# Editing an antibody Fv against RNA polymerase subunit delta

The target is DNA-directed RNA polymerase subunit delta from Mycoplasmatota: MKTMVDVAIEYLNSHGQDNFENIFTAVKKEFQEKWQNEAKKNNLTMEEILVKKTGEFYKLLTVYAKFTHLGNNEWDLSYIEK

The starting binder is an antibody Fv: VH: QVQLVQSGAEVKKPGSSVKVSCKASGGNFFDGPPSWVRQAPGQGLEWMGWIFVGINYKNYAQKFQGRVIITADESSNTAYMELNSLKSEDTAVYYCAKELIDDDDPDDDDFYYPLAIWGQGTMVTVSS VL: DIVLTQTPLSLPVSLGDQASISCRSSQSLLDSDGDTDLHWYLQKPGQSPKLLIYKVSNRASGVPDRFSGSGSGTDFTLKISRVEAEDLGVYFCSQDNYGLSTTFGAGTKLELK

Folding the sequences together gives this model.
């Protein structure tokens, strides 16, 4: 099963460095149906569930050594064999 | 160990503003959202808000909406809380706090918020 | 807004007693993933709060095993099996409202008789 990290890695491998919003748009597209169902189960709007998911994804970008913050809201994969 | 060190005590007049700083040392402050929590003398804890610094993504408690501004400076590893239009009931100790990140689970961990690391607190006194 | 109600507000004890503190939520804290973000803190006099228990029953690093948390849904309990002098202070429960906000209970003061 794909994770948000897997989707972000795939996105950055194919598109190169990008800003958070563009990377997260790819993540949202992959998980939109799952997150809509989660929002319904928890009596949350889609906007509210996205607050949670935005925070979780940002934490993953900042914690995982696979990602590098280049400044000015630009992110890329850390140097690894491509 | 990450330590959070806050700016010193302040005495303010009603109607003025205060800006409290919180600097992290010994680790990464912004891998989760820094939060601000206050405690009036003899009272309980009151959450004020948090900020995800890298994307300017903020959430404030409704009670403070319009009066509080939480900011941060990544280069100095410092978070700030500014409270405007001060009243005597804003007299309190103001804490910064940070969650402990569990990096052993890379999957979509729920947005998780146990505030494990706390600053020493900053006393703000509002009096005429 | 989710309200956490703690009882008792004051809990006088002798050293060596068992102590039990209740936290009741105005609505269920069980999320659809089966997680419950209910946490416990101890604030000793003149100190910042210290995390004791997270997600109902998990002890934070360095917290002695005489502390235990339990509960589900709306009703939660912190127990101390044998109270020691360093356990005195004010205990707070908290919840994270699915990551949107944090609220705290009013606190329970654990103090000597």
């Amino acid at each position: 099963m794909k994770t948000m990290v897997d989707v972000a890695i795939e996105y950055l491998n194919s598109h190169g460095q990008d800003n958070f919003e563009n990377i997260f748009t790819a993540v949202k597209k992959e998980f939109q149906e799952k997150w809509q169902n989660e929002a319904k189960k928890n009596n949350l709007t889609m906007e509210e569930i996205l607050v949670k998911k935005t925070g979780e994804f940002y934490k993953l970008l900042t914690v995982y050594a696979k990602f590098t913050h280049l400044g000015n809201n630009e992110w890329d994969l850390s140097y690894i064999e491509k | 160990q990450v330590q959070l060190v806050q700016s010193g005590a302040e005495v303010k007049k009603p109607g003025s503003s205060v800006k409290v700083s919180c600097k992290a040392s010994g680790g990464n402050f912004f891998d989760g959202p820094p939060s601000w929590v206050r405690q009036a003398p003899g009272q309980g804890l009151e959450w004020m808000g948090w900020i995800f610094v890298g994307i300017n993504y903020k959430n404030y408690a409704q009670k403070f909406q319009g009066r509080v501004i939480i900011t941060a400076d990544e280069s100095s590893n410092t978070a700030y809380m500014e409270l405007n239009s001060l009243k005597s009931e804003d007299t309190a100790v103001y804490y910064c706090a940070k969650e402990l990140i569990d990096d052993d689970d890379p999957d979509d961990d729920d947005f998780y918020y146990p505030l494990a690391i706390w600053g020493q607190g900053t006393m703000v006194t509002v009096s005429s | 807004d989710i309200v956490l109600t703690q009882t008792p507000l004051s809990l006088p004890v002798s050293l060596g007693d068992q102590a039990s503190i209740s936290c009741r939520s105005s609505q269920s804290l069980l999320d659809s993933d089966g997680d419950t973000d209910l946490h416990w803190y101890l604030q000793k006099p003149g100190q910042s709060p210290k995390l004791l228990i997270y997600k109902v029953s998990n002890r934070a690093s360095g917290v002695p095993d005489r502390f235990s948390g339990s509960g589900s849904g709306t009703d939660f309990t912190l127990k101390i099996s044998r109270v020691e002098a360093e356990d005195l202070g004010v205990y707070f429960c908290s919840q994270d409202n699915y990551g949107l906000s944090t609220t705290f209970g009013a606190g329970t003061k654990l103090e000597l008789k």

Heavy- and light-chain residues carry the prefixes H: and L:, and target residues have none. Numbering is sequential along each chain. Every structure and outcome here comes from prediction rather than experiment.

The site is mostly helical, centred on the target's stretch from Glu48 to Val63. In the starting model, CDR-H2 covers Val51, Thr54, Gly55 and Tyr58 and reaches Phe20. CDR-H3 gathers around Lys59, which forms a salt bridge with H:Glu99, and extends to Val63 and Tyr64. The light chain meets the region from Glu38 to Lys52.

## Mutant 1

Leucine in place of H:Ile101, in CDR-H3, is predicted to strengthen binding. Isoleucine rests against Lys59 and Val63, whereas leucine keeps only Val63. Moving the branch away from the backbone may ease the fit, though the contacts show no obvious gain. The edit is carried forward.

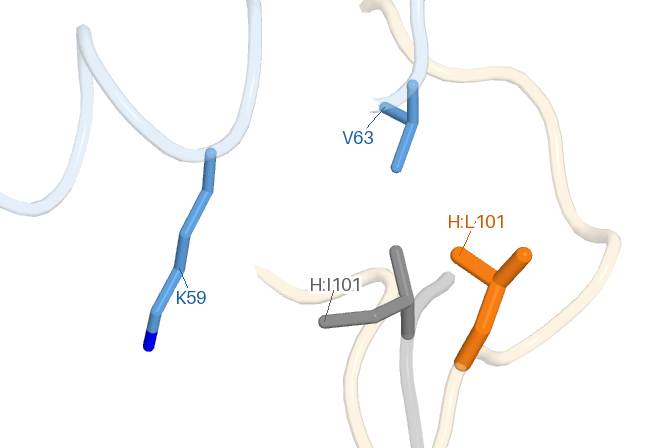
Leucine (orange) in place of H:Ile101 (gray), with the target's Lys59 and Val63 in blue. Each close-up shows one of several predicted models, with close polar atoms joined by dashes; the description keeps to bonds found in a majority of the models.

## Mutant 2

Alanine in place of L:Ser32, in CDR-L1, is predicted to be tolerated, with no clear change. Removing the hydroxyl costs a hydrogen bond to Asn42, while the methyl group settles against Glu38, perhaps an even trade. Serine stays.

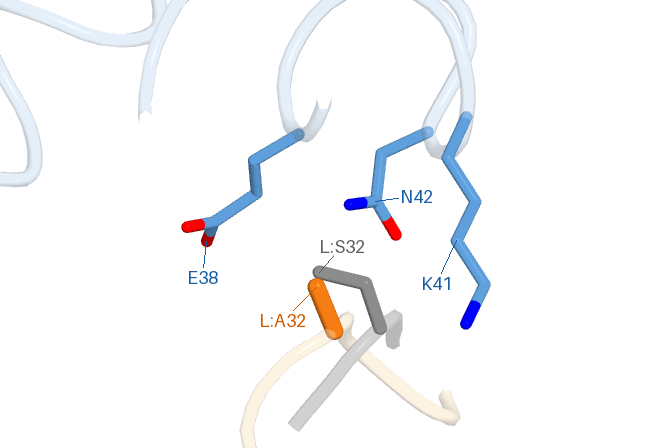
Alanine in place of L:Ser32, with the target's Glu38, Lys41 and Asn42.

## Mutant 3

With leucine in place of L:Asn97, in CDR-L3, the mutant outperforms the best design so far in silico. Neither residue contacts the target steadily, so the effect is probably indirect. A backbone hydrogen bond to Tyr58 passes from H:Gly54 to H:Val53, and Lys59 gains contact with H:Leu101 while losing H:Tyr112. The leucine is kept.

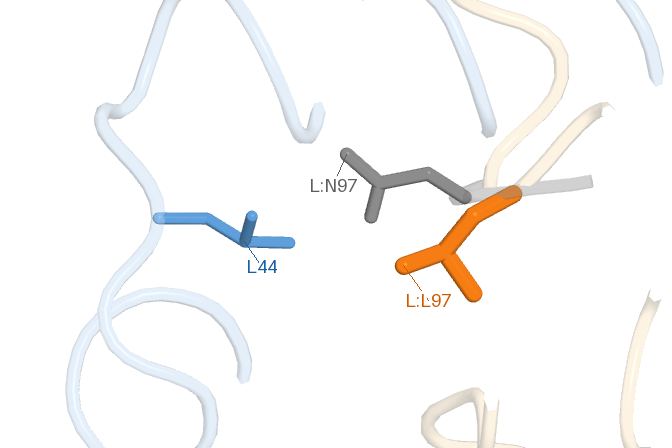
Leucine in place of L:Asn97, with the target's Leu44.

## Mutant 4

Valine in place of L:Gly99, in CDR-L3, is predicted to be severely damaging. Glycine grazes Val51 and valine grazes Lys52, which explains little, and an unfavorable approach between L:Asp33 and Glu38 even disappears. The loop may need a backbone conformation that suits glycine but strains a branched residue. Glycine remains.

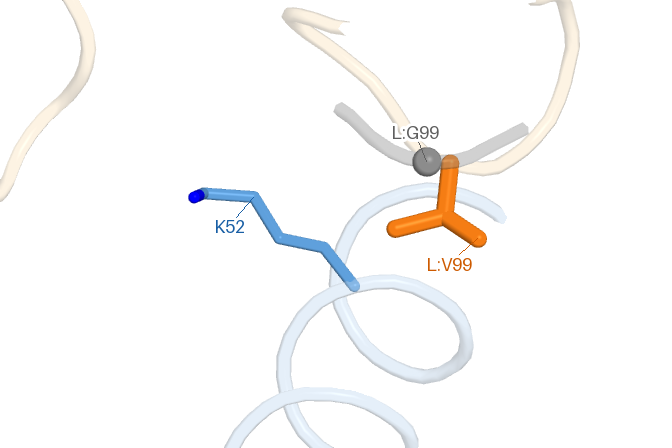
Valine in place of L:Gly99, with the target's Lys52.

## Mutant 5

Asparagine in place of H:Phe30, in CDR-H1, makes the Fv less likely to bind, by the model. Both residues lie against Thr62 and make a backbone hydrogen bond to it, but only phenylalanine reaches His69. The smaller, polar amide seems a poor substitute for the ring, and the edit is dropped.

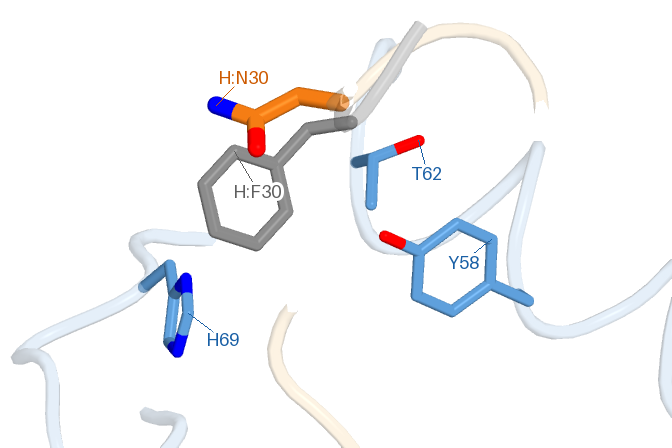
Asparagine in place of H:Phe30, with the target's Tyr58, Thr62 and His69.

## Mutant 6

Methionine in place of L:Tyr98, in CDR-L3, is predicted to weaken binding. It preserves the contacts with Leu44 and Lys52 but loses tyrosine's hydrogen bond to Asn42. The cost could lie in that bond or in exchanging a rigid ring for a flexible chain. Tyrosine is retained.

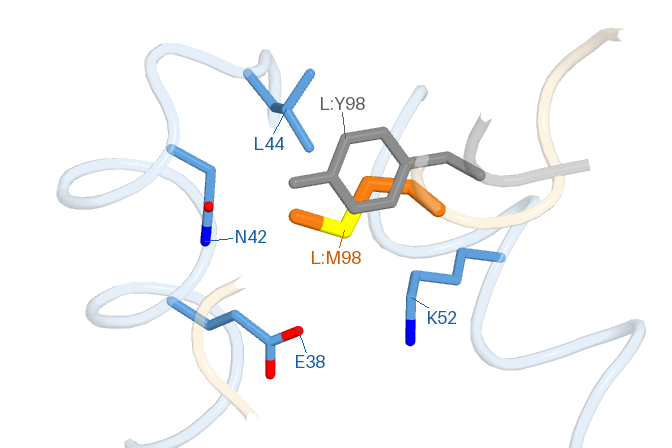
Methionine in place of L:Tyr98, with the target's Glu38, Asn42, Leu44 and Lys52.

## Mutant 7

Glutamate in place of H:Asp103 and leucine in place of H:Pro106, both in CDR-H3, are together predicted to be advantageous. Neither old residue has a steady target contact in the best design so far. Glutamate makes none either, while leucine brushes Val63 and Tyr64. Added hydrophobic contact or a less constrained loop might help, but the contributions cannot be separated. Both edits go forward.

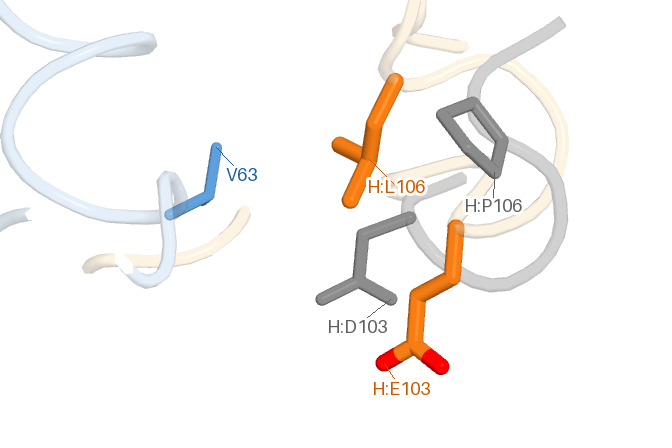
Leucine in place of H:Pro106 and glutamate in place of H:Asp103, with the target's Val63.

## Mutant 8

The mutant with valine in place of L:Asp96, in CDR-L3, underperforms in silico. Neither side chain engages the target consistently, and H:Tyr112 actually gains a contact with Lys52, so the interface leaves this result unexplained. Aspartate, which may support the antibody's own loop structure, stays.

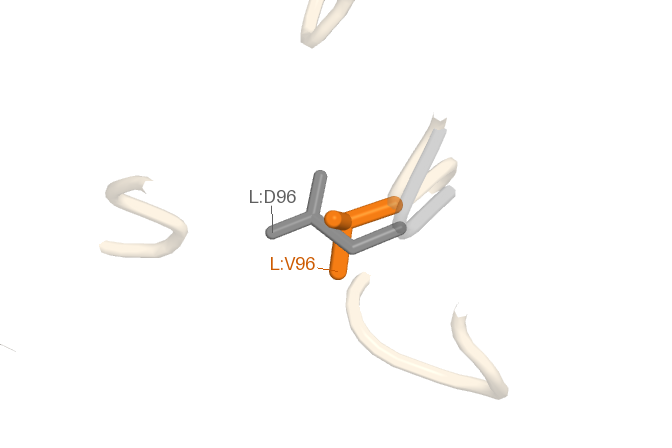
Valine in place of L:Asp96, with no target residue near enough to draw.

## Mutant 9

Combining tyrosine in place of H:Asp31, in CDR-H1, with methionine in place of L:Tyr98 is predicted to weaken binding. Where aspartate skims Val63, the new tyrosine leans on Thr62. Methionine holds Lys52 but trades Leu44 for Asn42.

Elsewhere, the backbone hydrogen bond of H:Phe30 moves from Thr62 to Tyr58, H:Val53 loses its own to Tyr58, and H:Phe52 and H:Tyr57 pick up Lys59 and Val51, respectively. Methionine alone is unfavorable in mutant 6, so the tyrosine's own effect remains unknown. Neither edit is kept.

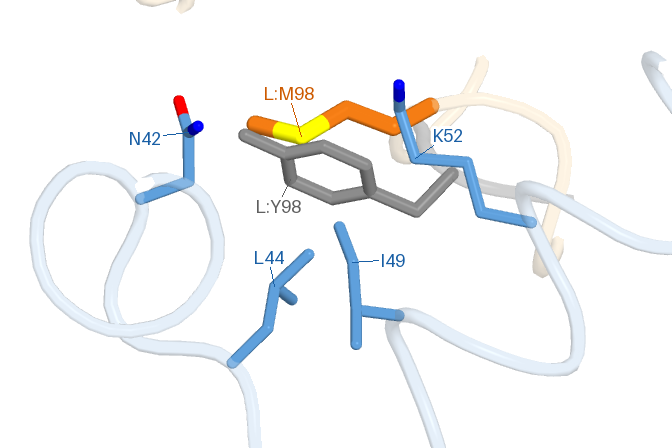
Methionine in place of L:Tyr98, with the target's Asn42, Leu44, Ile49 and Lys52.

## Mutant 10

Asparagine in place of H:Phe30, now alongside the edits from mutant 7, underperforms by a wide margin in silico. The backbone hydrogen bond to Thr62 survives, but packing against both Thr62 and His69 is lost. This reinforces the inference that the ring supplies something the backbone bond cannot. Phenylalanine stays.

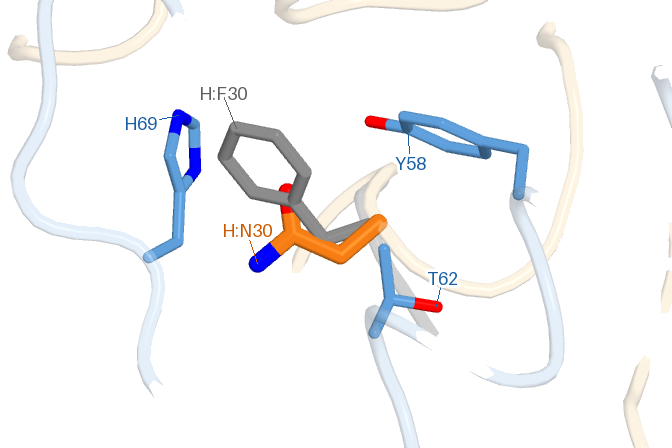
Asparagine in place of H:Phe30, shown with the target's Tyr58, Thr62 and His69.

## Mutant 11

With aspartate in place of H:Pro33 in CDR-H1 and glutamate in place of H:Phe111 in CDR-H3, the Fv is far less likely to bind, by the model. Beforehand, proline lightly touches Tyr58 and Lys59, and phenylalanine covers Leu60 and Val63. The mutant cannot be placed reliably on the target, so its contacts are unknown. A carboxylate facing that hydrophobic patch is plausibly costly, as is losing proline's rigidity, but neither can be singled out. Both edits are discarded.

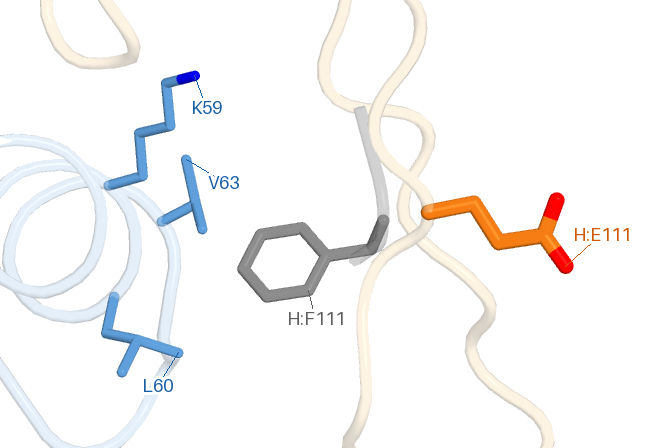
Glutamate in place of H:Phe111, overlaid on the earlier design's pose, with the target's Lys59, Leu60 and Val63.

## Mutant 12

Methionine in place of L:Leu100, in CDR-L3, is predicted to weaken binding greatly. Both side chains sit against Glu48 and Val51, so the contacts do not account for the drop. Compact, branched leucine may simply fit better than a longer, more mobile chain, and it is retained.

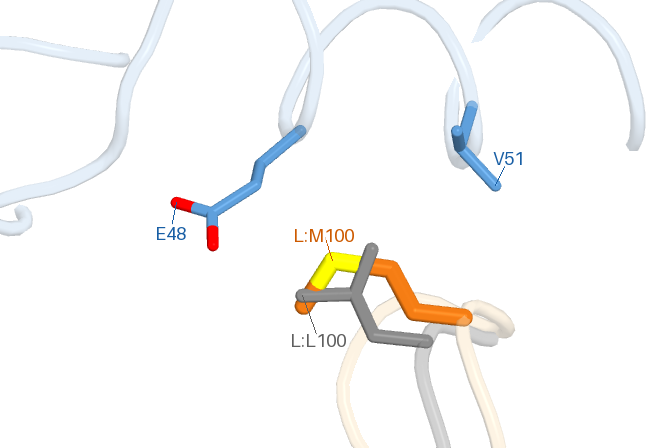
Methionine in place of L:Leu100, with the target's Glu48 and Val51.

## Mutant 13

Leucine in place of H:Ile55, in CDR-H2, is predicted to be highly damaging. Isoleucine nestles among the aromatic residues Phe20, Tyr58 and Trp75. Leucine misses Trp75, and H:Phe30 also loses its hold on Thr62 and His69. Since the two side chains are isomers, shape is the likely issue, with effects spreading to the neighboring loop. Isoleucine remains.

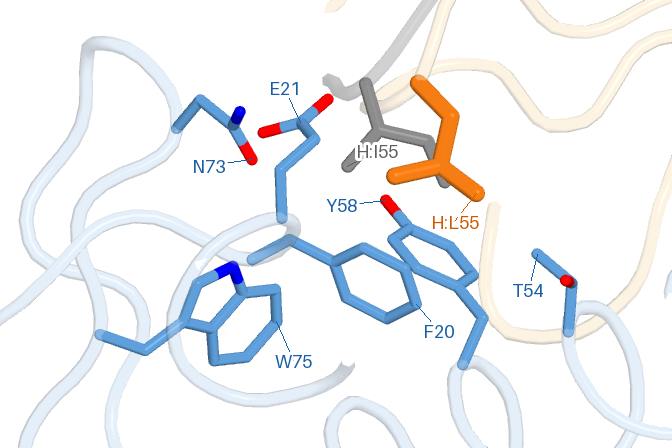
Leucine in place of H:Ile55, with the target's Phe20, Glu21, Thr54, Tyr58, Asn73 and Trp75.

## Mutant 14

Asparagine in place of H:Phe52, in CDR-H2, gives a mutant that underperforms in silico. Phenylalanine lies against Gly55 and Tyr58, which asparagine scarcely reaches. The pose shifts: H:Phe30 leaves Thr62 and His69, H:Asp31 meets Thr62, and H:Ile55 gains Thr54 and Gly55. A glycine leaves a shallow hollow on a helix, which the ring probably fills better. The edit is dropped.

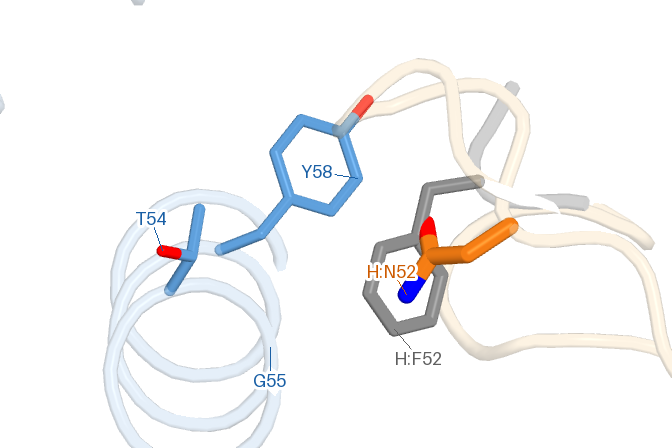
Asparagine in place of H:Phe52, with the target's Thr54, Gly55 and Tyr58.

## Mutant 15

Proline in place of H:Asp31 makes the Fv more likely to bind, by the model. Aspartate's glancing contact with Val63 gives way to firmer packing against both Lys59 and Val63. H:Phe30 gains contact with Tyr58 but loses its backbone hydrogen bond to Thr62, and a salt bridge between L:Asp33 and Lys52 disappears. The nonpolar ring, perhaps also stiffening CDR-H1, appears to outweigh those losses. Proline is carried forward.

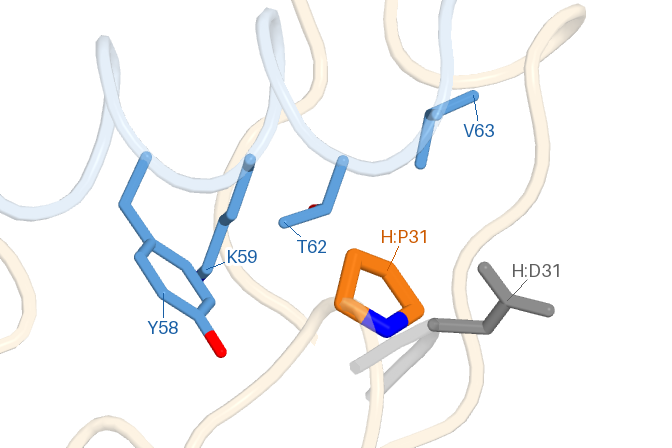
Proline in place of H:Asp31, with the target's Tyr58, Lys59, Thr62 and Val63.

## Mutant 16

Tryptophan in place of H:Tyr57, in CDR-H2, is predicted to weaken binding sharply. The larger ring adds Val51 and Gly55 to tyrosine's contact with Thr54. H:Leu101 also gains Val63, and L:Asp33 regains its salt bridge to Lys52 while approaching the like-charged Glu38. However, H:Phe30 loses Tyr58, and H:Pro31 loses Lys59 and Val63. The extra bulk may lever CDR-H1 away from the helix. Tyrosine stays.

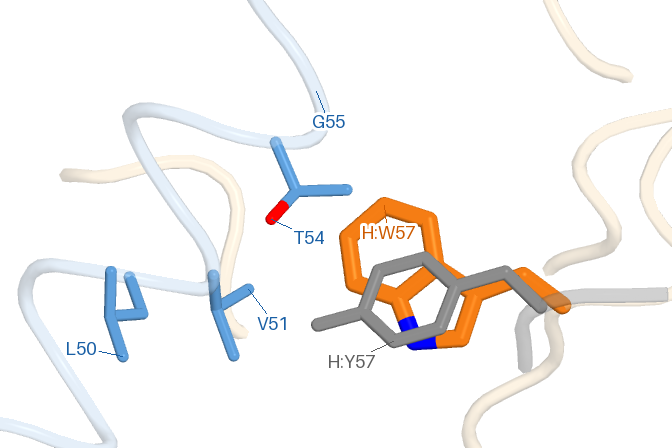
Tryptophan in place of H:Tyr57, with the target's Leu50, Val51, Thr54 and Gly55.

## The final design and what the target favors

The best design overall is mutant 15: VH: QVQLVQSGAEVKKPGSSVKVSCKASGGNFFPGPPSWVRQAPGQGLEWMGWIFVGINYKNYAQKFQGRVIITADESSNTAYMELNSLKSEDTAVYYCAKELLDEDDLDDDDFYYPLAIWGQGTMVTVSS VL: DIVLTQTPLSLPVSLGDQASISCRSSQSLLDSDGDTDLHWYLQKPGQSPKLLIYKVSNRASGVPDRFSGSGSGTDFTLKISRVEAEDLGVYFCSQDLYGLSTTFGAGTKLELK

It carries H:Pro31, H:Leu101, H:Glu103, H:Leu106 and L:Leu97. It far outperforms the starting Fv in silico, and its interface is predicted with confidence.

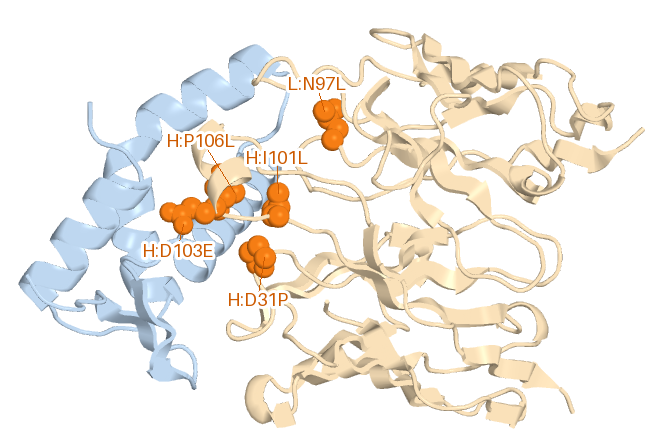
The final complex, with the target pale blue, the binder pale orange and side chains that differ from the start as orange spheres.

The predictions favor closely fitted nonpolar side chains along the target's helix. The core calls for aromatic rings at H:Phe30, against Tyr58 and Thr62, and at H:Phe52, over Gly55, with the β-branched H:Ile55 against Phe20 and Tyr58. At one end, L:Tyr98 covers Leu44 and Lys52, and L:Leu100 covers Glu48 and Val51. At the other, H:Pro31, H:Leu106 and H:Phe111 share the surface around Lys59, Leu60 and Val63. Polar links from H:Glu99 to Lys59, H:Asp107 to Tyr64 and H:Tyr112 to Glu56 accompany this packing, though no edit tests them.

The models also favor keeping L:Gly99, L:Asp96 and L:Leu97, which probably shape their loop. They argue against replacing the core rings with small polar residues, enlarging H:Tyr57 to tryptophan, or putting acids at both H:Pro33 and H:Phe111. Even conservative swaps at H:Ile55 and L:Leu100 are predicted to be very costly, which suggests that side-chain shape matters here as much as hydrophobicity.